Designing a minibinder against the sheet face of a Gnk2-homologous domain

A β-sheet that mixes oily and polar side chains poses an awkward problem: a binder must cover the hydrophobic surface without leaving polar groups buried and unpartnered. The target here, a Gnk2-homologous domain-containing protein from Fagaceae, presented such a face, bordered by charged residues, to a helical minibinder of 85 residues. All structures were predicted, and each edit's effect came from comparing modelled interfaces rather than from measurement.

Target sequence: MPNSTPNSTTPNELYVTNLNELSTYLNYEISSTGFALGTKGQGADKVYGVALCRGDLSDTDCKYDQSITQRKGDWLSKLAGQASGTPQMFSSGELDLGNNSKLYGSVQCTRDLLSIDCSNCLNDSIGFLPKCCDMASGVHMYSGTCNVRFETFKYYNA

Starting binder, the first parent sequence: MSEEKYQAILKEALEKFLDLLEKLKDVEDEEKRDQLLFKDMKKMAKAVMKKHGVSPDDPSVGRRLIVDILETDEFHIFMFGGPPN

Predicted complex (target, then binder):
Amino acid sequence: MPNSTPNSTTPNELYVTNLNELSTYLNYEISSTGFALGTKGQGADKVYGVALCRGDLSDTDCKYDQSITQRKGDWLSKLAGQASGTPQMFSSGELDLGNNSKLYGSVQCTRDLLSIDCSNCLNDSIGFLPKCCDMASGVHMYSGTCNVRFETFKYYNA
Amino acid sequence: MSEEKYQAILKEALEKFLDLLEKLKDVEDEEKRDQLLFKDMKKMAKAVMKKHGVSPDDPSVGRRLIVDILETDEFHIFMFGGPPN
């Protein structure tokens, strides 16, 4: 008898569910303290995230970051396409914000992923950035198989 | 802030981070364990920063500390069962 695997969407749906819950938590936490660190899930579906916003120093900077939400998503999705198409499963780049401001970003998958699985992992994470961290100037979203990060400084030199 | 001062802060933060891992390794609920680690890491980082005369709300130093801790082999082994990729 052939085994019919239910398309219960177990790992991908659990990953997305964990991203959703983590995003809600990070958004709440960063609003009160400007510094959020959280985790959700277990095993293969675990995610963790970091979000930083100096909104208490300058609400305009945080609100300005919100106004560029679509540009951030488009930029990181482009990096995701580049990363999933290379053997290193890594891509980095800059987003020019104007006024001598830039974001520096990177995306990565473990090298054992199929290109499509890397792309899906990254784009699912990127898709939650508006919910998670619209006001944040630094974000890390990590799982066991992929990660997305951006900062206001070039962290390759830190 | 000088790199020497940062490295002193990081050294103490890493020592206290390893203590947190030892404290939490016996918590059987993985999600609860990880959430406690992250809660205690935030508290620890702010306390170490304050001890060294850095505002516990300084996001530049706090961000750098958390990133450096999260990039250790010890963190990756604790969270994912193996060193970072």

The first design was Glu30→Arg/Arg63→Met/Met79→Phe. Binder Glu30 had formed a salt bridge with target Lys46, Arg63 had paired with target Glu151 and touched Leu52, and Met79 had rested against target Lys46. The calculation had no real preference, so the parent sequence stayed. Arg30 found no steady partner, while Met63 spread over target Phe35, Val50 and Leu52, and Phe79 reached target Thr39 and Tyr48. Added packing may have offset the lost salt bridges.

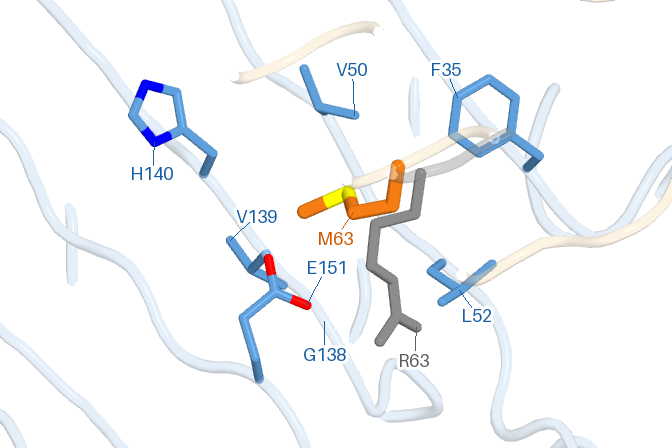
Arg63→Met near target Phe35, Val50, Leu52 and Glu151, with the old side chain gray, the new one orange and target residues blue. Each close-up shows one of several predicted models, with close polar atoms joined by dashes; the discussion ignores those that don't recur across predictions.

Next came Asp34→Tyr/Asp57→Glu/Arg63→Met. Binder Asp34 had also paired with target Lys46, Asp57 had no steady contact, and Arg63 had its bridge to target Glu151. The combination was expected to hurt and was dropped. Tyr34 merely leaned on target Lys46, Glu57 remained free, and Met63 again covered the hydrophobic patch. Losing charge pairs may have cost more than packing repaid, though no edit was isolated.

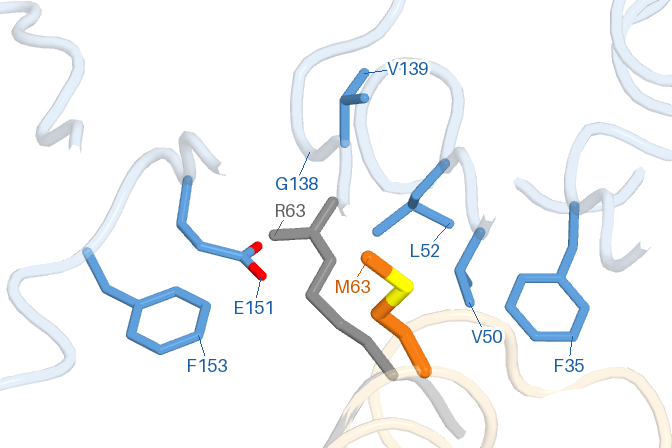
Arg63→Met among target Phe35, Val50, Leu52 and Glu151.

Glu31→Tyr replaced a helix 2 residue that had a salt bridge to target Lys40 and a hydrogen bond to the backbone of target Gly41. The calculation disfavored it. Tyr31 hydrogen-bonded to target Lys40 and touched Gln42, but the charge pair and backbone bond were gone. A neutral hydroxyl was probably a poor substitute for a carboxylate beside this lysine.

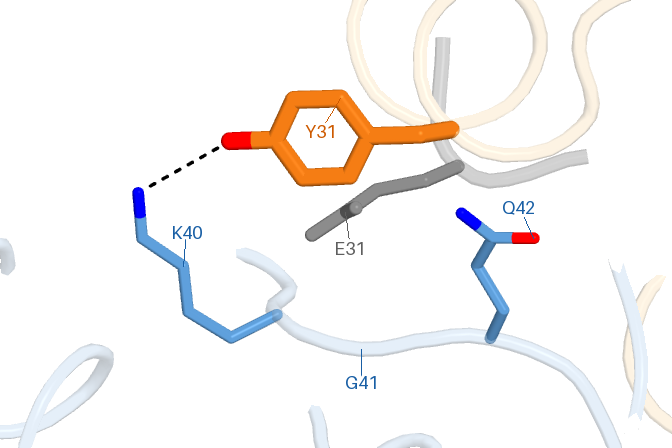
Glu31→Tyr beside target Lys40, Gly41 and Gln42.

Arg63→Tyr altered the helix 3 arginine that had touched target Leu52 and bonded to Ser137 and Glu151. This edit was expected to help, and the design became the parent sequence. Tyr63 lay against target Phe35, Val50, Ala51, Leu52 and Gly138, and hydrogen-bonded to Glu151 and the Val139 backbone. Tyrosine apparently suited both sides of this spot's character, with a ring for the hydrophobic surface and a hydroxyl for the polar groups. Methionine had offered packing without those bonds.

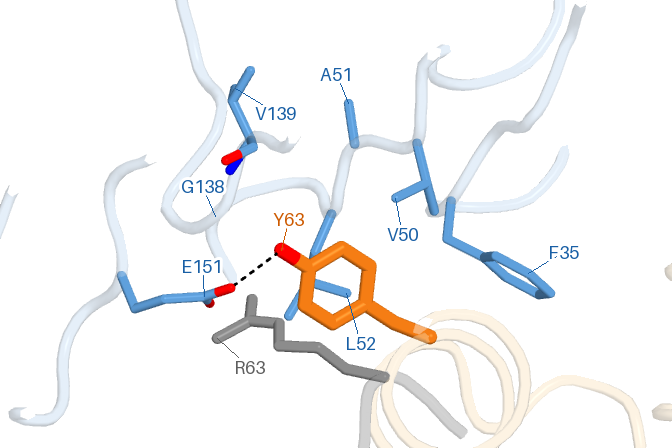
Arg63→Tyr with target Phe35, Val50, Leu52, Val139 and Glu151.

In Lys42→Glu/Gly62→Leu/Leu70→Gln, the binder's original lysine had paired with target Glu29 and contacted Thr33, Phe35 and Leu37. Gly62 had only grazed target Phe35, and Leu70 had touched target Tyr48 and Val50. The calculation favored the set, and all three edits were carried forward. Leu62 now rested on target Phe35, as did binder Ile66, and Gln70 stayed against target Tyr48. Glu42 touched target Phe35 too, but sat near the like charge of Glu29. Better coverage of the phenylalanine may have outweighed that repulsion, although the credit could not be divided.

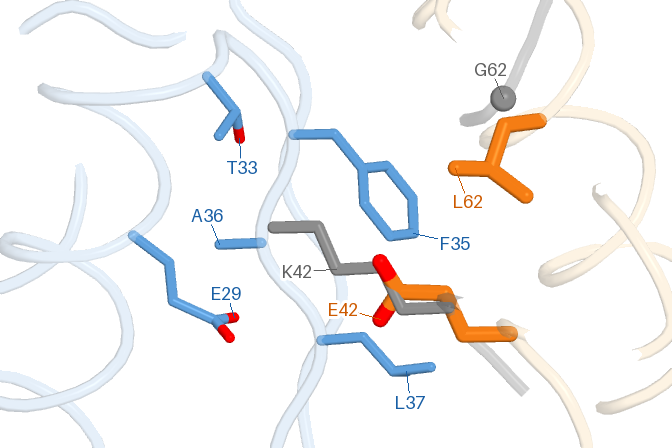
Lys42→Glu and Gly62→Leu near target Glu29, Thr33, Phe35 and Leu37.

Glu42→Val removed the binder acid that lay against target Phe35 and close to Glu29. It was expected to make little difference and was not kept. Val42 touched target Leu37 instead. Relieving the like-charge approach brought no evident gain, suggesting that it had cost little.

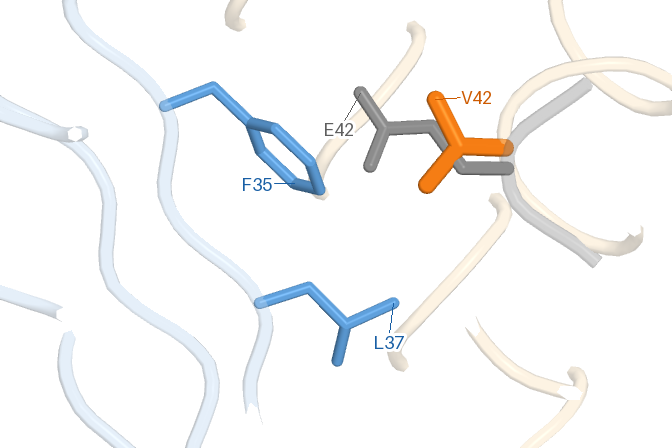
Glu42→Val beside target Phe35 and Leu37.

Asn85→Gln lengthened the binder's terminal residue, which had no steady target contact in this parent sequence. The calculation was indifferent, and asparagine stayed. Gln85 found no lasting partner either, as might be expected of a mobile chain end.

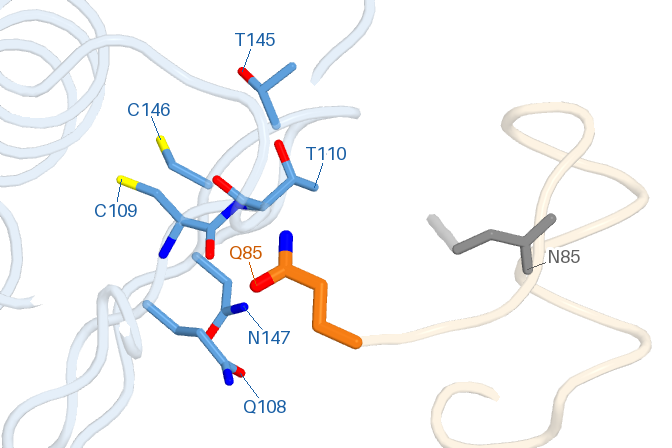
Asn85→Gln near target Gln108, Cys109 and Thr110, with the old binder laid onto the new pose.

Phe38→Val shrank a helix 2 side chain that had covered target Leu37, Gly38, Thr39 and Tyr48. The edit was favored by the calculation and entered the parent sequence. Val38 kept those contacts except Gly38. Elsewhere, binder Gln70 gained hydrogen bonds to target Tyr48 and His140, while binder Glu71 lost its salt bridge to target Arg149. The smaller side chain may have let the helices settle more comfortably onto the sheet.

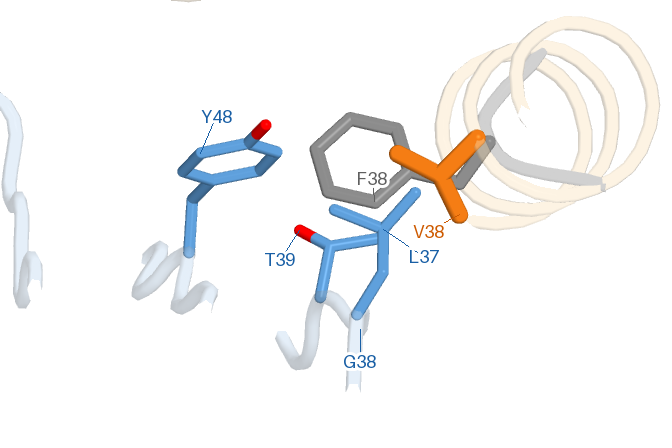
Phe38→Val against target Leu37, Gly38, Thr39 and Tyr48.

The next design was Glu42→Val/Pro59→Leu/Leu62→Lys. Binder Glu42 and Leu62 had both touched target Phe35, and Pro59 had sat against target Gly34. These edits were expected to hurt badly and were discarded. The model could not place the binder reliably, so there were no new contacts to read. Since Val42 alone had been neutral in an earlier parent sequence, suspicion fell on putting a charge beside target Phe35, losing the rigid proline, or both.

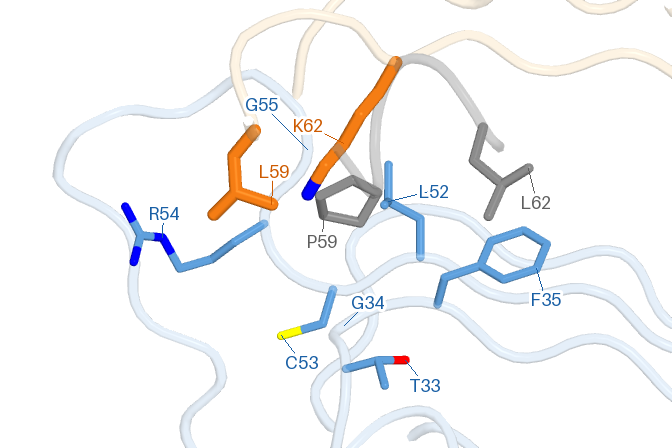
Leu62→Lys and Pro59→Leu near target Gly34, Phe35 and Leu52, with the variant laid onto the earlier design's pose.

Gln35→Thr shortened a binder residue that had touched target Thr39 and hydrogen-bonded to its backbone. The predicted effect was negligible, and the parent sequence stood. Binder Thr35 hardly reached target Thr39, so that bond probably contributed little.

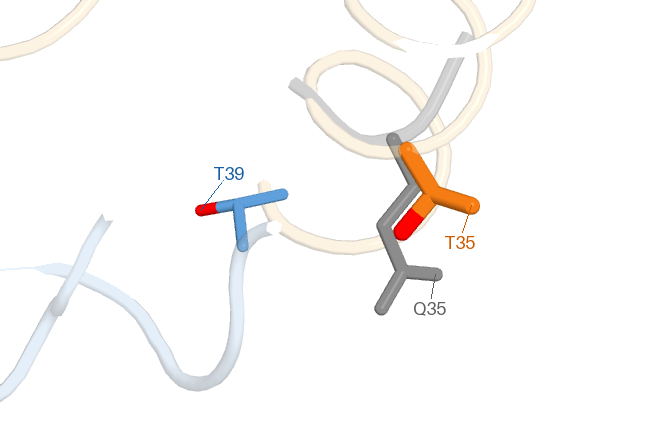
Gln35→Thr beside target Thr39.

Glu30→Arg/Tyr63→His/Glu71→Ile followed. Binder Glu30 had paired with target Lys46, Tyr63 had filled the patch around target Val50, and Glu71 had hydrogen-bonded to target His140 and Tyr142. The calculation strongly disfavored this design, which was set aside. No trustworthy binding arrangement emerged. Histidine probably could not match tyrosine's reach, isoleucine could not make glutamate's hydrogen bonds, and arginine would bring a positive charge toward the lysine. Arg30 had appeared in a neutral design earlier, which pointed tentatively to the other two edits.

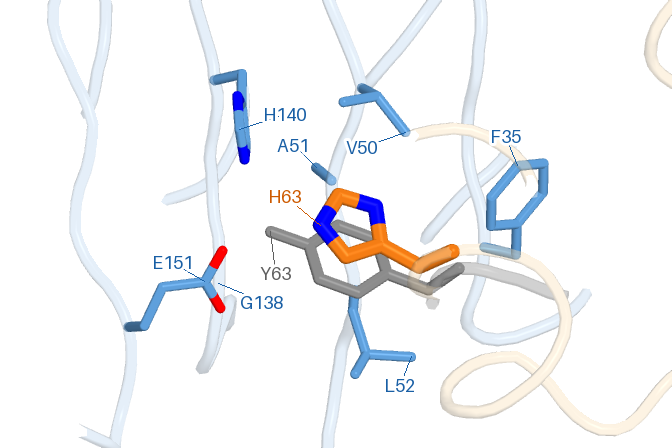
Tyr63→His among target Phe35, Val50, Leu52 and Glu151, with the variant laid onto the earlier design's pose.

Phe80→Arg changed a helix 4 ring that had nestled among target Lys46, Tyr142, Ser143 and Gly144. It was expected to hurt, so phenylalanine remained. Arg80 held on only to target Gly144, adding a hydrogen bond to its backbone. That bond apparently could not replace the ring's broad packing.

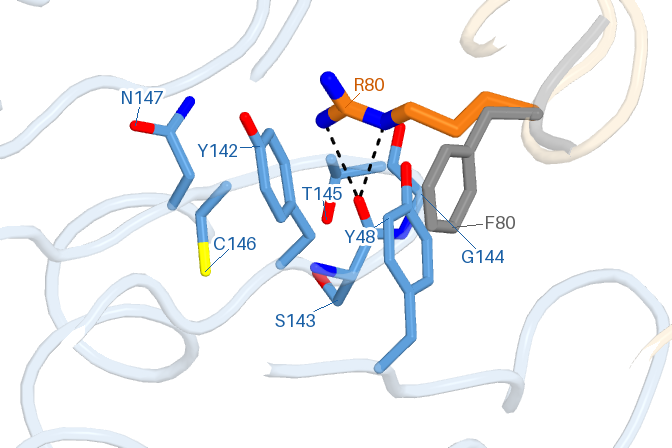
Phe80→Arg near target Tyr142, Ser143 and Gly144.

Asn85→Gln was then tried in the current parent sequence, where the binder's asparagine touched target Gln108 and Thr110 and bonded to the Cys109 backbone. It was expected neither to help nor to hurt, and was not adopted. Gln85 kept the side contacts but lost the hydrogen bond, which seemed dispensable.

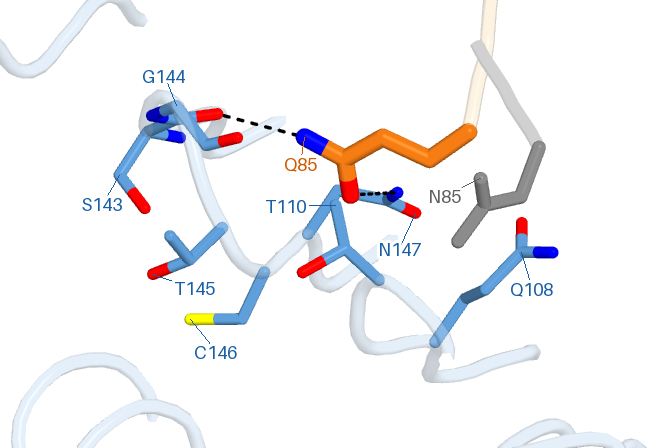
Asn85→Gln beside target Gln108 and Thr110.

Gln35→Asn trimmed the binder amide that had bonded to the backbone of target Thr39. The calculation treated the two designs as about equal, and glutamine stayed. Asn35 only brushed target Thr39, echoing the threonine result.

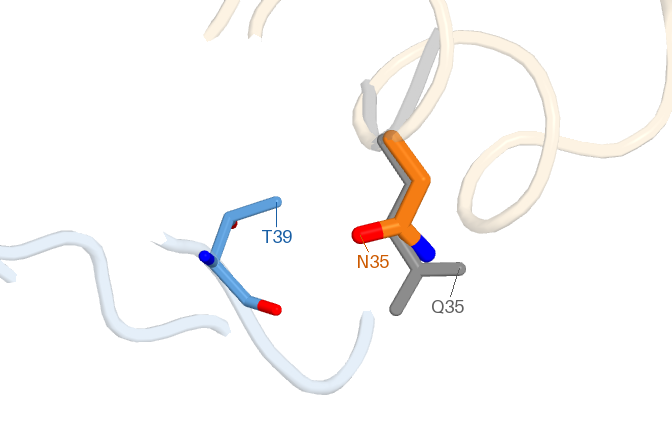
Gln35→Asn beside target Thr39.

Another design combined Phe75→Tyr/Phe80→Val/Asn85→Ala. Binder Phe75 had rested on target Tyr48, Phe80 had spanned target Lys46 and Tyr142 through Gly144, and Asn85 had reached target Gln108 through Thr110. The trio was disfavored by the calculation and dropped. Tyr75 traded its packing for a hydrogen bond to target Tyr142, Val80 touched only target Tyr48, and Ala85 lost steady contact. Removing the ring at binder position 80 was a plausible cause, given the arginine result, but the other edits may have contributed.

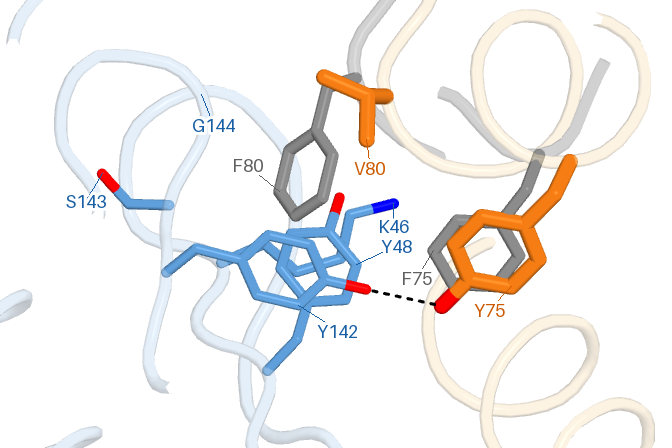
Phe80→Val and Phe75→Tyr near target Lys46, Tyr48, Tyr142 and Gly144.

The best design overall carried Phe38→Val/Lys42→Glu/Gly62→Leu/Arg63→Tyr/Leu70→Gln. The calculation favored it over the start by a wide margin and modelled its interface confidently.

Final binder: MSEEKYQAILKEALEKFLDLLEKLKDVEDEEKRDQLLVKDMEKMAKAVMKKHGVSPDDPSVLYRLIVDIQETDEFHIFMFGGPPN

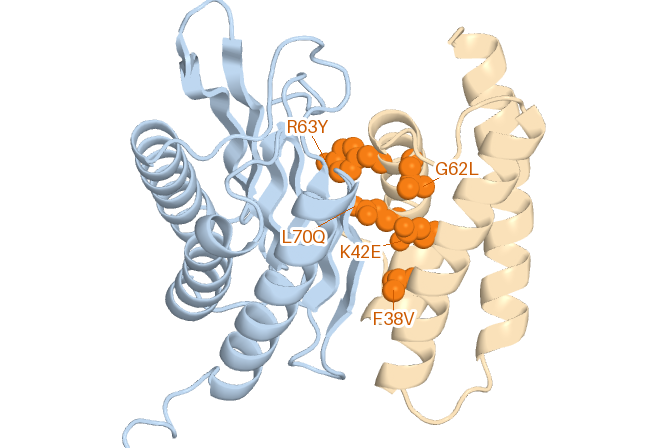
The whole final complex, with the target pale blue, the binder pale orange and side chains that differ from the start as orange spheres.

For this target, the predictions favored a tyrosine at binder position 63, covering target Phe35, Val50 and Leu52 while bonding to Val139 and Glu151. They preferred compact valine to phenylalanine at binder position 38, over target Leu37 and Tyr48, and supported phenylalanine at binder position 80, against target Tyr142 through Gly144. The favored design also placed Leu62 and Ile66 on target Phe35 and offered polar Gln70 and Glu71 to target His140 and its neighboring tyrosines, though these were not tested singly.

At the rim, the predictions favored an acid at binder position 31 for target Lys40 and, less certainly, acids at 30 and 34 for target Lys46. Binder positions 35, 42 and 85 tolerated the single substitutions tried. The changes to avoid were trading Glu31 for a neutral ring, giving up the ring of Phe80, and the combined edits that disturbed helix 3 at Pro59 and Leu62 or at Tyr63 and Glu71.